Designing a minibinder against a ribosome hibernation factor

A lone tryptophan stands out at this binding site, its broad ring set in a loop among prolines and glutamates. The rest of the site is built largely from strands rich in nonpolar side chains. The target is the ribosome hibernation promoting factor from Nisaea, possibly just one domain of it.

Target sequence: MQLAINGKQVQISDALKDHVERLVTDITEKYFGDPLEGNVTVSKEGQDFRTDIAVHVGRDMFVRGQGSDSDAYKSADKAGEHIDKRLRRFKRRVRDHHRADGGAKVAAQQYVLAADHAEAQPSPEEEWQPVVVAEMTTSIEDLSVEEAVMRLELGDLPVVMFRNRSHGELNVIYRRSDGNIGWIDPKGLAHG

Starting minibinder: SRFEDLVRRYLREDGATDVDIIVEDDDLLLLYLPRYKRGGRPVTVFFVYDRQAGLIIITRVDQ

Here is the predicted structure of the unmutated complex.
Amino acid sequence: MQLAINGKQVQISDALKDHVERLVTDITEKYFGDPLEGNVTVSKEGQDFRTDIAVHVGRDMFVRGQGSDSDAYKSADKAGEHIDKRLRRFKRRVRDHHRADGGAKVAAQQYVLAADHAEAQPSPEEEWQPVVVAEMTTSIEDLSVEEAVMRLELGDLPVVMFRNRSHGELNVIYRRSDGNIGWIDPKGLAHG
Amino acid sequence: SRFEDLVRRYLREDGATDVDIIVEDDDLLLLYLPRYKRGGRPVTVFFVYDRQAGLIIITRVDQ
Repeated sequence: MQLAINGKQVQISDALKDHVERLVTDITEKYFGDPLEGNVTVSKEGQDFRTDIAVHVGRDMFVRGQGSDSDAYKSADKAGEHIDKRLRRFKRRVRDHHRADGGAKVAAQQYVLAADHAEAQPSPEEEWQPVVVAEMTTSIEDLSVEEAVMRLELGDLPVVMFRNRSHGELNVIYRRSDGNIGWIDPKGLAHG
Repeated sequence: SRFEDLVRRYLREDGATDVDIIVEDDDLLLLYLPRYKRGGRPVTVFFVYDRQAGLIIITRVDQ
């Protein structure tokens, strides 16, 4: 992986560079097979250091994380922990979405956002800007409902979007909180 | 909530009507915009708010 580690108004020691490089390498190897490049920026904001990590993996996938702390090493650790925690919960979906061995496909643009503070009361003074964890171009496969359910169950995914082979419209399969499978066929909804 | 304001922002910027709430349970909120009507190509947008994973997933699909 080509990894650039830069300071913005902060000098970065060789020890810190080594720490960050190991951190990013460990995260990317855990979840991705072949990361292309990464960029890490360590900056100072007030009394705190801020570490921003951006990794380009696969063809069109970018993963980002950030952390702040009064200690530069801890700011980097927090950025890595945020990426790791979010990707752990999303890992099966990240790995499976970029397989190129499906049949006919519909292109889609996908954004994965951190839901931190999503339930908080909005502020009239500030518009909430959620952290983008990943953005990617993905493919929606032609599947039967049964195949989509199989993908959901075998992949341990919360949601599967697919184009239903029987009528060509986009459908969604999801796991309900009660453990049962829900099926959404928007063709029926469009006539409501 | 801030999530609701995010969704409203998408609606305003795209000039779309209301969003369809398709799933609402304790751990998952799924919203569906079946057609993007502003000036051209239809677009389907899904919002998935997965509370257990702590993620919001937005998927934009050309039809």

All structures and binding effects here come from computation, not experiment. Each step alters the best design so far, called the parent, and its changes carry forward only if the calculation favors them. The binder has 63 residues, and every target residue mentioned has a number above that.

Step 1. Problem: In the binder's helix, Arg2 lies against target His117, Ala118, Ala120 and Trp128, while Arg9 forms a salt bridge with Glu127. What does Arg2→Ile/Arg9→Met do? Solution: The modelled interface deteriorates. Met9 touches Trp128, but the salt bridge is gone and Ile2 finds no lasting partner. Neighboring contacts vanish too, suggesting that the helix loosens from the target loop.

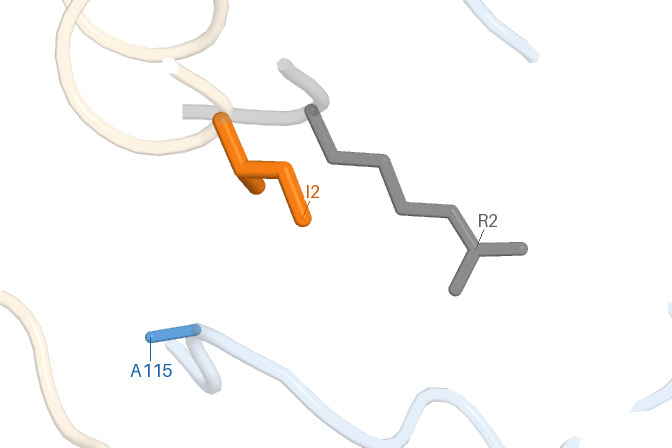
Arg2→Ile near target Ala115, with the parent laid onto the new pose, the old side chain in gray, the new in orange and the target in blue. Throughout, dashed lines are the polar contacts of just the one model drawn; only those that persist from model to model count as bonds in the text.

Step 2. Problem: On the binder's second and third strands, Leu31 has no regular target partner and Phe46 rests on target Met161 and Val172. How does Leu31→Ile/Phe46→Leu fare? Solution: The calculation favors it, making this the new parent. Leu46 keeps both partners and Ile31 gains none, so the contacts do not explain the gain.

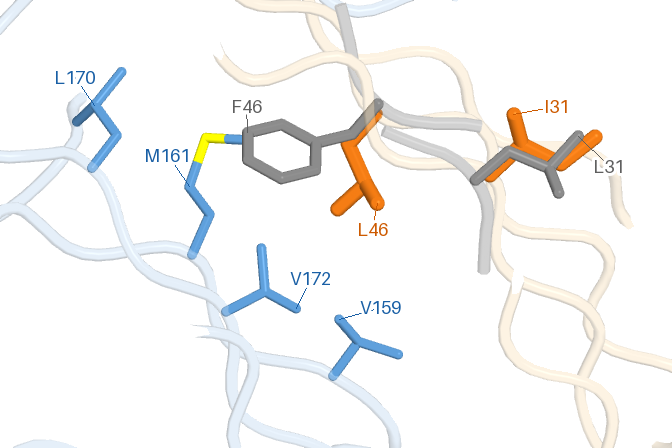
Leu31→Ile/Phe46→Leu with target Val159, Met161, Leu170 and Val172.

Step 3. Problem: The binder's fourth strand pairs with the target backbone, Gly54 with Ala115 and Ile58 with Tyr111. What follows from Gly54→Val/Ile58→Met? Solution: The pair is disfavored by the calculation. The binder shifts, with Val54 now bonding to Leu113 and Met58 to Gln109. The strand seems to have slid two residues into a poorer alignment.

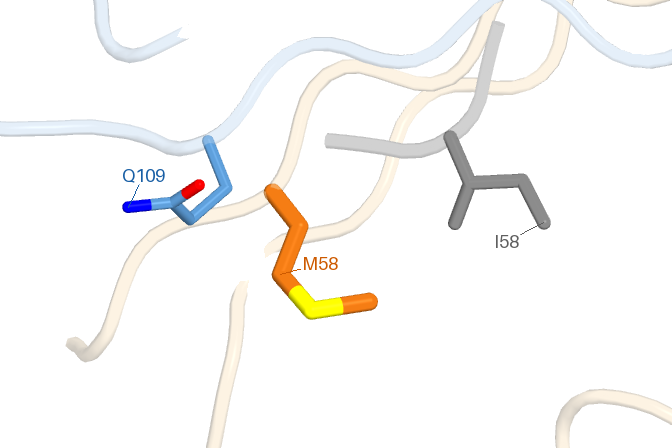
Ile58→Met beside target Gln109, with the parent laid onto the new pose.

Step 4. Problem: Binder Tyr32, on the second strand, covers target Met161, Val172, Ile184 and Pro186 and hydrogen-bonds to the Leu170 backbone. Leu55, on the fourth, touches Phe90 and Val112. What about Tyr32→Pro/Leu55→Met? Solution: This time the modelled interface deteriorates. Pro32 leaves the patch, and Met55 keeps only Val112. Losing the ring is a likely cost, and proline also suits strands poorly.

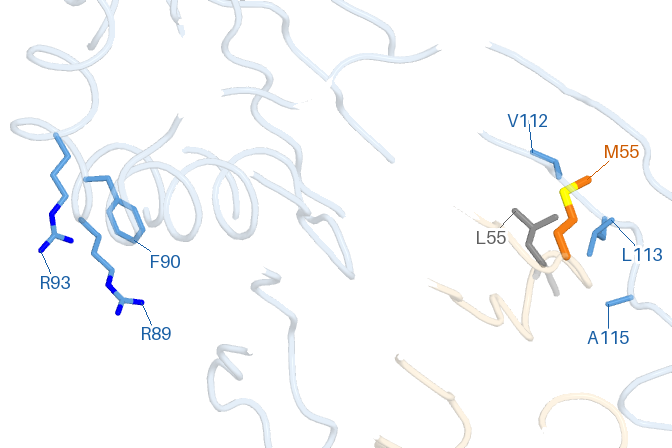
Leu55→Met among target Arg89, Phe90, Arg93 and Val112.

Step 5. Problem: Ser1, at the binder's tip, touches target Glu119, and Ile58 leans on Tyr111. How is Ser1→Asn/Ile58→Asn received? Solution: It is strongly disfavored by the calculation. No reliable bound arrangement emerges, leaving no contacts to inspect. Plausibly, polar asparagine undermines a pairing that strand-friendly isoleucine supports, though neither change is tested alone.

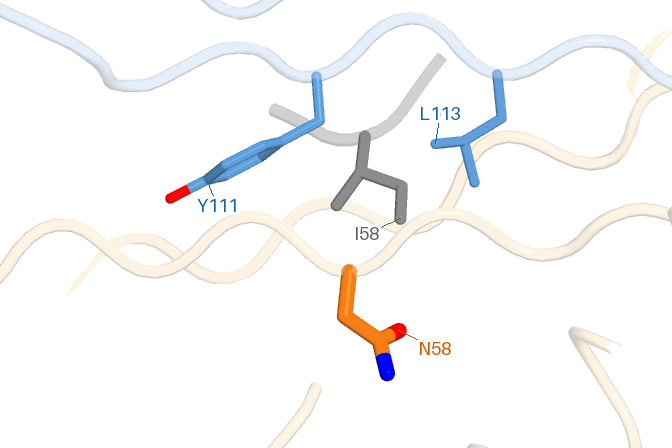
Ile58→Asn near target Tyr111 and Leu113, with the variant laid onto the parent's pose.

Step 6. Problem: Binder Arg2 nestles in the target loop, making backbone hydrogen bonds with Ala118 and Ala120, while Leu55 meets Phe90 and Val112. What comes of Arg2→Met/Leu55→Thr? Solution: The modelled interface holds level, and the parent stays. Met2 loses those bonds but still touches His117, Ala118 and Trp128, and Thr55 only grazes Leu113 and Ala115. A long, flexible side chain may matter more than charge at position 2.

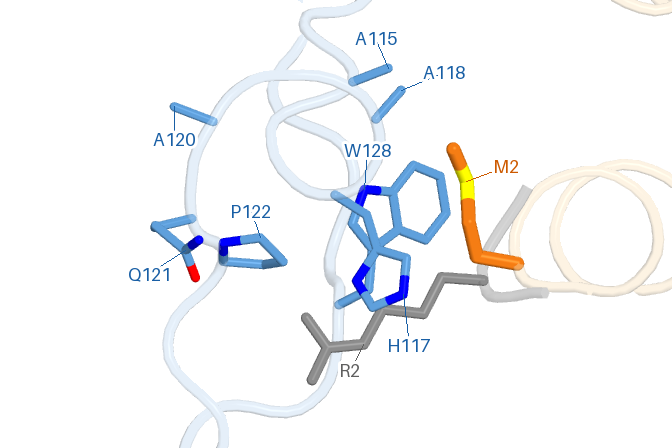
Arg2→Met with target His117, Ala118, Ala120 and Trp128.

Step 7. Problem: Val23, on the binder's first strand, contacts target Tyr174 and Ile184, beside the patch under Tyr32. Where does Val23→Ile/Tyr32→His lead? Solution: The modelled interface deteriorates sharply. The binder moves, Ile23 retains only Ile184, and His32 makes no lasting contact. The smaller, more polar ring is probably a poor cover for this greasy surface.

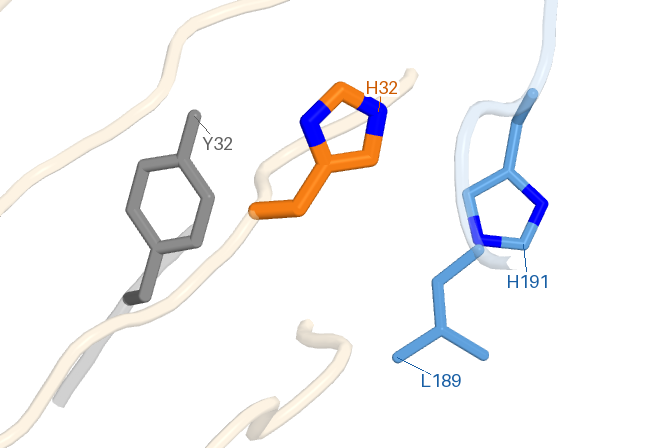
Tyr32→His with target Leu189 and His191, the parent superimposed on the new pose.

Step 8. Problem: On the binder's fourth strand, Ile56 fits against target Leu113, Ala115 and Trp128, and Arg60 pairs with the Gln109 backbone. What happens with Ile56→Met/Arg60→Met? Solution: The calculation disfavors it. Both backbone pairings survive and Met60 reaches Tyr111, but Met56 touches only Leu113. Branched isoleucine may better fill the space between the target's strand and loop.

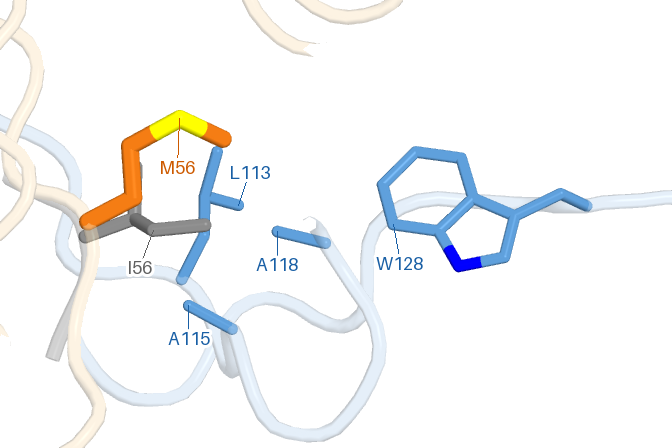
Ile56→Met with target Leu113, Ala115, Ala118 and Trp128.

Step 9. Problem: Leu6, in the binder's helix, touches target Trp128 and Pro130. Tyr49, on its third strand, lies over Ala115 and Ala118 and hydrogen-bonds to Glu119. How does Leu6→Ile/Tyr49→Gly do? Solution: The modelled interface deteriorates. Ile6 keeps its partners and adds Ala115, whereas Gly49 loses them all, so the missing ring is the likelier cause.

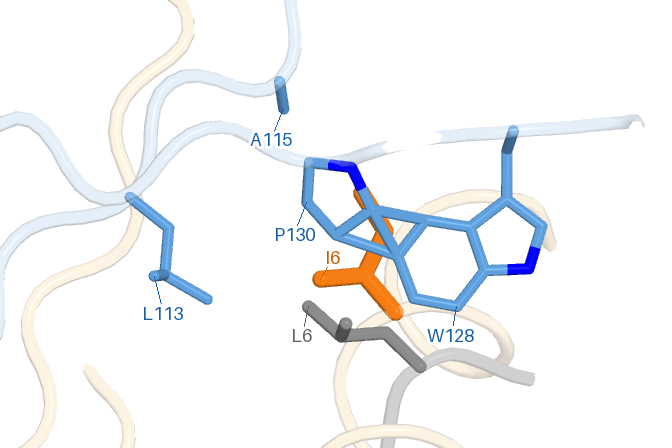
Leu6→Ile with target Leu113, Ala115, Trp128 and Pro130.

Step 10. Problem: The binder's helix meets target Pro122 through Asp5, and its fourth strand meets Gln110 through Ile57. What does Asp5→Arg/Ile57→Thr bring? Solution: The calculation has no clear preference, so the parent remains. Both contacts persist, and Arg5 adds hydrogen bonds to the Ser123 and Glu126 backbones. Losses elsewhere, including binder Leu55 against target Phe90, may offset them.

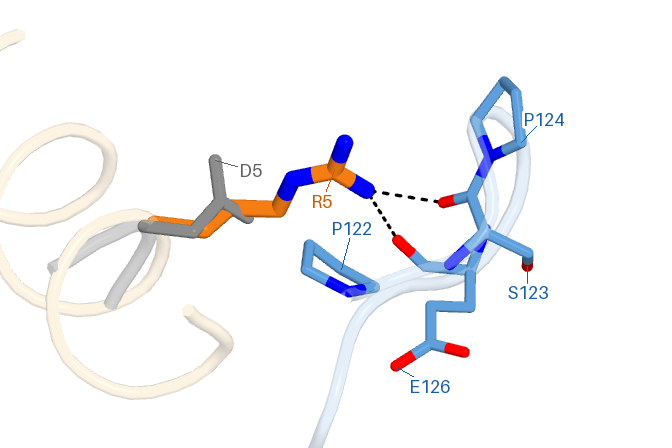
Asp5→Arg with target Pro122, Ser123, Pro124 and Glu126.

Step 11. Problem: Asp25, on the binder's first strand, touches target Arg176 and hydrogen-bonds to Ser177, while loop residue Ala53 brushes Arg89. What is the effect of Asp25→Met/Ala53→Val? Solution: The modelled interface is about as good as before, and neither change is kept. Met25 lies along Tyr174, Arg176 and Ser177, and Val53 rests on Arg89. Added packing seems to balance the lost hydrogen bonds.

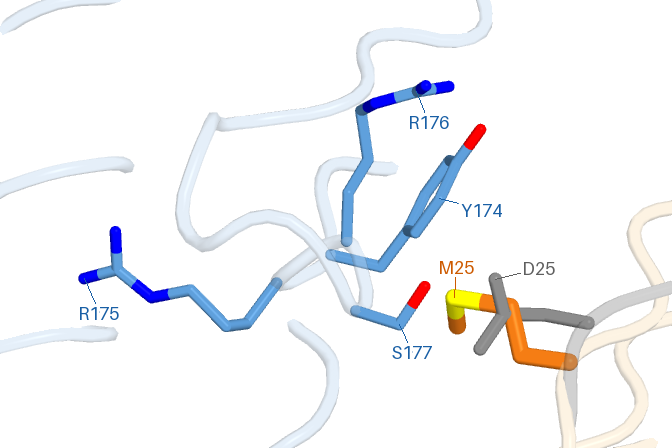
Asp25→Met with target Tyr174, Arg175, Arg176 and Ser177.

Step 12. Problem: Binder Leu46 sits on target Met161 and Val172, and Gly54 pairs with Ala115. How does Leu46→Val/Gly54→Met compare? Solution: The calculation finds a near tie, leaving the parent in place. Val46 loses Val172, while Met54 keeps the backbone bond and adds packing against Ala115. Glycine is apparently not essential at position 54.

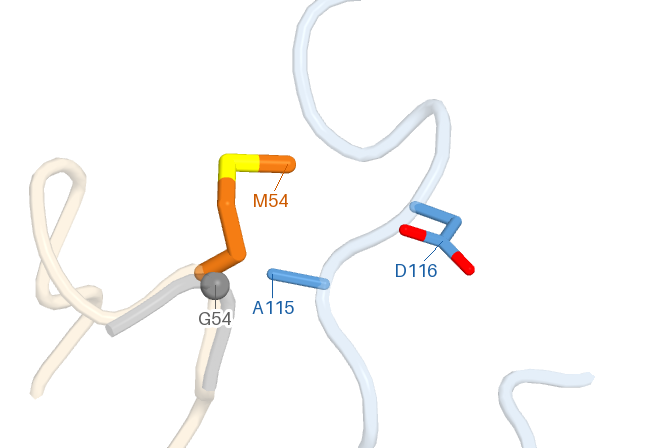
Gly54→Met beside target Ala115 and Asp116.

Step 13. Problem: Binder Tyr32 covers the patch around target Val172, while its strand neighbor Leu33 has no regular partner. What results from Tyr32→Phe/Leu33→Tyr? Solution: The modelled interface improves, and both changes carry forward. Phe32 leaves the target, and Tyr33 takes over Val172, Ile184, Pro186 and the bond to the Leu170 backbone. The patch appears to want a large ring, which either position can supply.

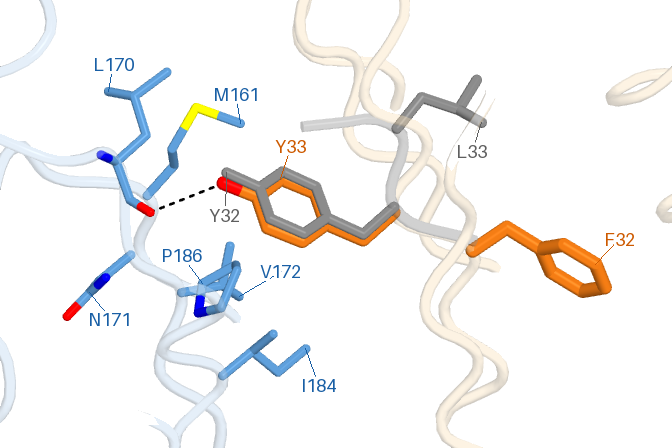
Tyr32→Phe/Leu33→Tyr with target Leu170, Val172, Ile184 and Pro186, the parent laid onto the new pose.

Step 14. Problem: Asp27, in a binder loop, skims target Ser177, and Tyr33 now occupies the patch, bonded to Leu170. What does Asp27→Pro/Tyr33→Phe do? Solution: The pair is favored by the calculation and joins the parent. Pro27 settles against Ser177. Phe33 gives up the hydrogen bond but adds Met161 and Leu170 to its packing partners. Broader nonpolar contact, a stiffer loop or both could be responsible.

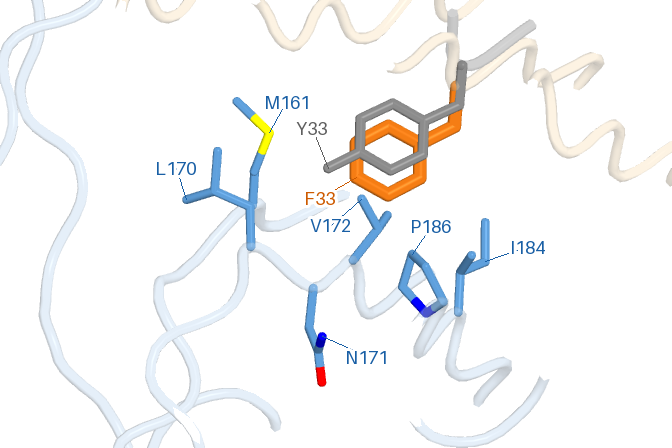
Tyr33→Phe with target Met161, Leu170, Val172, Ile184 and Pro186.

Step 15. Problem: Binder Arg9 forms its salt bridge with target Glu127, and Ile57 touches Gln110. How does Arg9→Asn/Ile57→Glu turn out? Solution: The modelled interface neither gains nor loses much, so the parent stands. Asn9 hydrogen-bonds to Glu127, while Glu57 touches Val112 and forms salt bridges with Arg89 and Arg93. The new charge pairs may simply replace the old one.

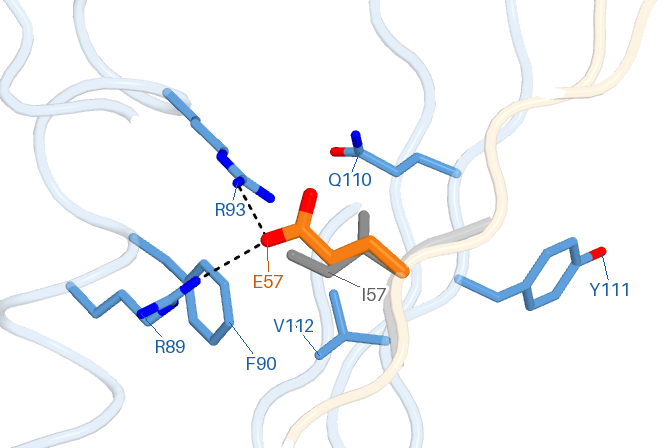
Ile57→Glu with target Arg89, Arg93, Gln110 and Val112.

Step 16. Problem: Binder Ser1 contacts target Glu119, and loop residue Gln52 has no consistent partner. What about Ser1→Gly/Gln52→Glu? Solution: The calculation is essentially indifferent, and the parent is retained. Gly1 lightly brushes the target loop and Glu52 stays unengaged, suggesting that neither position contributes much.

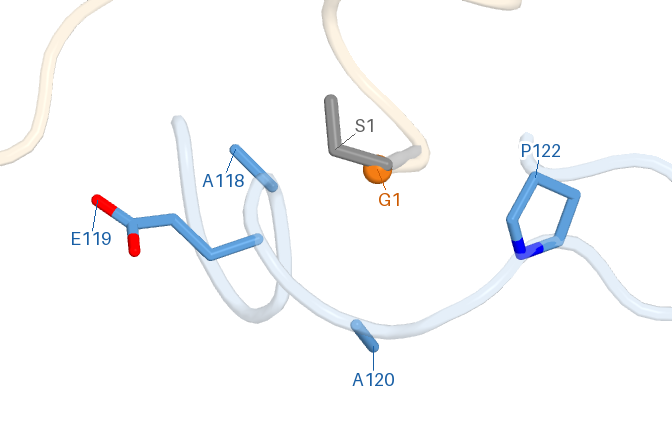
Ser1→Gly with target Ala118, Glu119, Ala120 and Pro122.

The best design comes from step 14 and carries Asp27→Pro/Leu31→Ile/Tyr32→Phe/Leu33→Phe/Phe46→Leu. The calculation favors it by a wide margin over the start and predicts its interface with confidence.

Final sequence: SRFEDLVRRYLREDGATDVDIIVEDDPLLLIFFPRYKRGGRPVTVLFVYDRQAGLIIITRVDQ

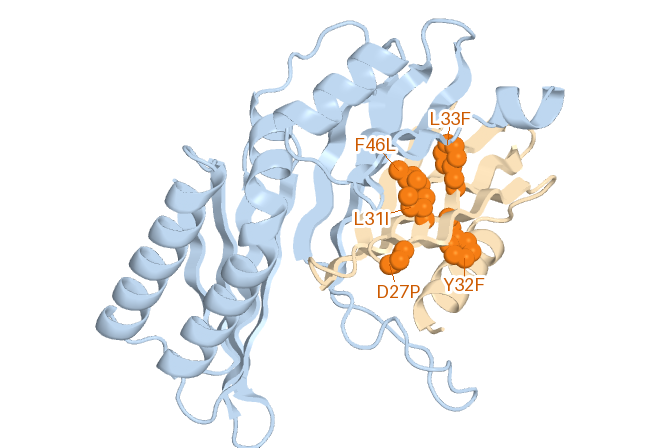
The final complex, with the target in pale blue, the binder in pale orange and side chains that differ from the start as orange spheres.

The predictions favor a binder whose fourth strand pairs with the target backbone from Gln109 to Ala115, with branched, nonpolar Ile56 and Ile58 packed alongside. They also favor a large aromatic ring over target Met161, Leu170, Val172, Ile184 and Pro186. In the best design that ring is binder Phe33, accompanied by aliphatic Leu46 and by Pro27 at target Ser177, although paired changes leave individual credit uncertain. At the target loop bearing Trp128, the preferred binder offers Tyr49, a long side chain at position 2 and a polar partner for Glu127 at position 9.

Binder positions 5, 25, 52, 53 and 57 look tolerant, and steps that add hydrogen bonds or salt bridges there bring no net predicted gain. The calculations argue against leaving the nonpolar patch without a large ring, stripping the side chain from Tyr49, or placing methionine at position 56 or 58 or asparagine at 58.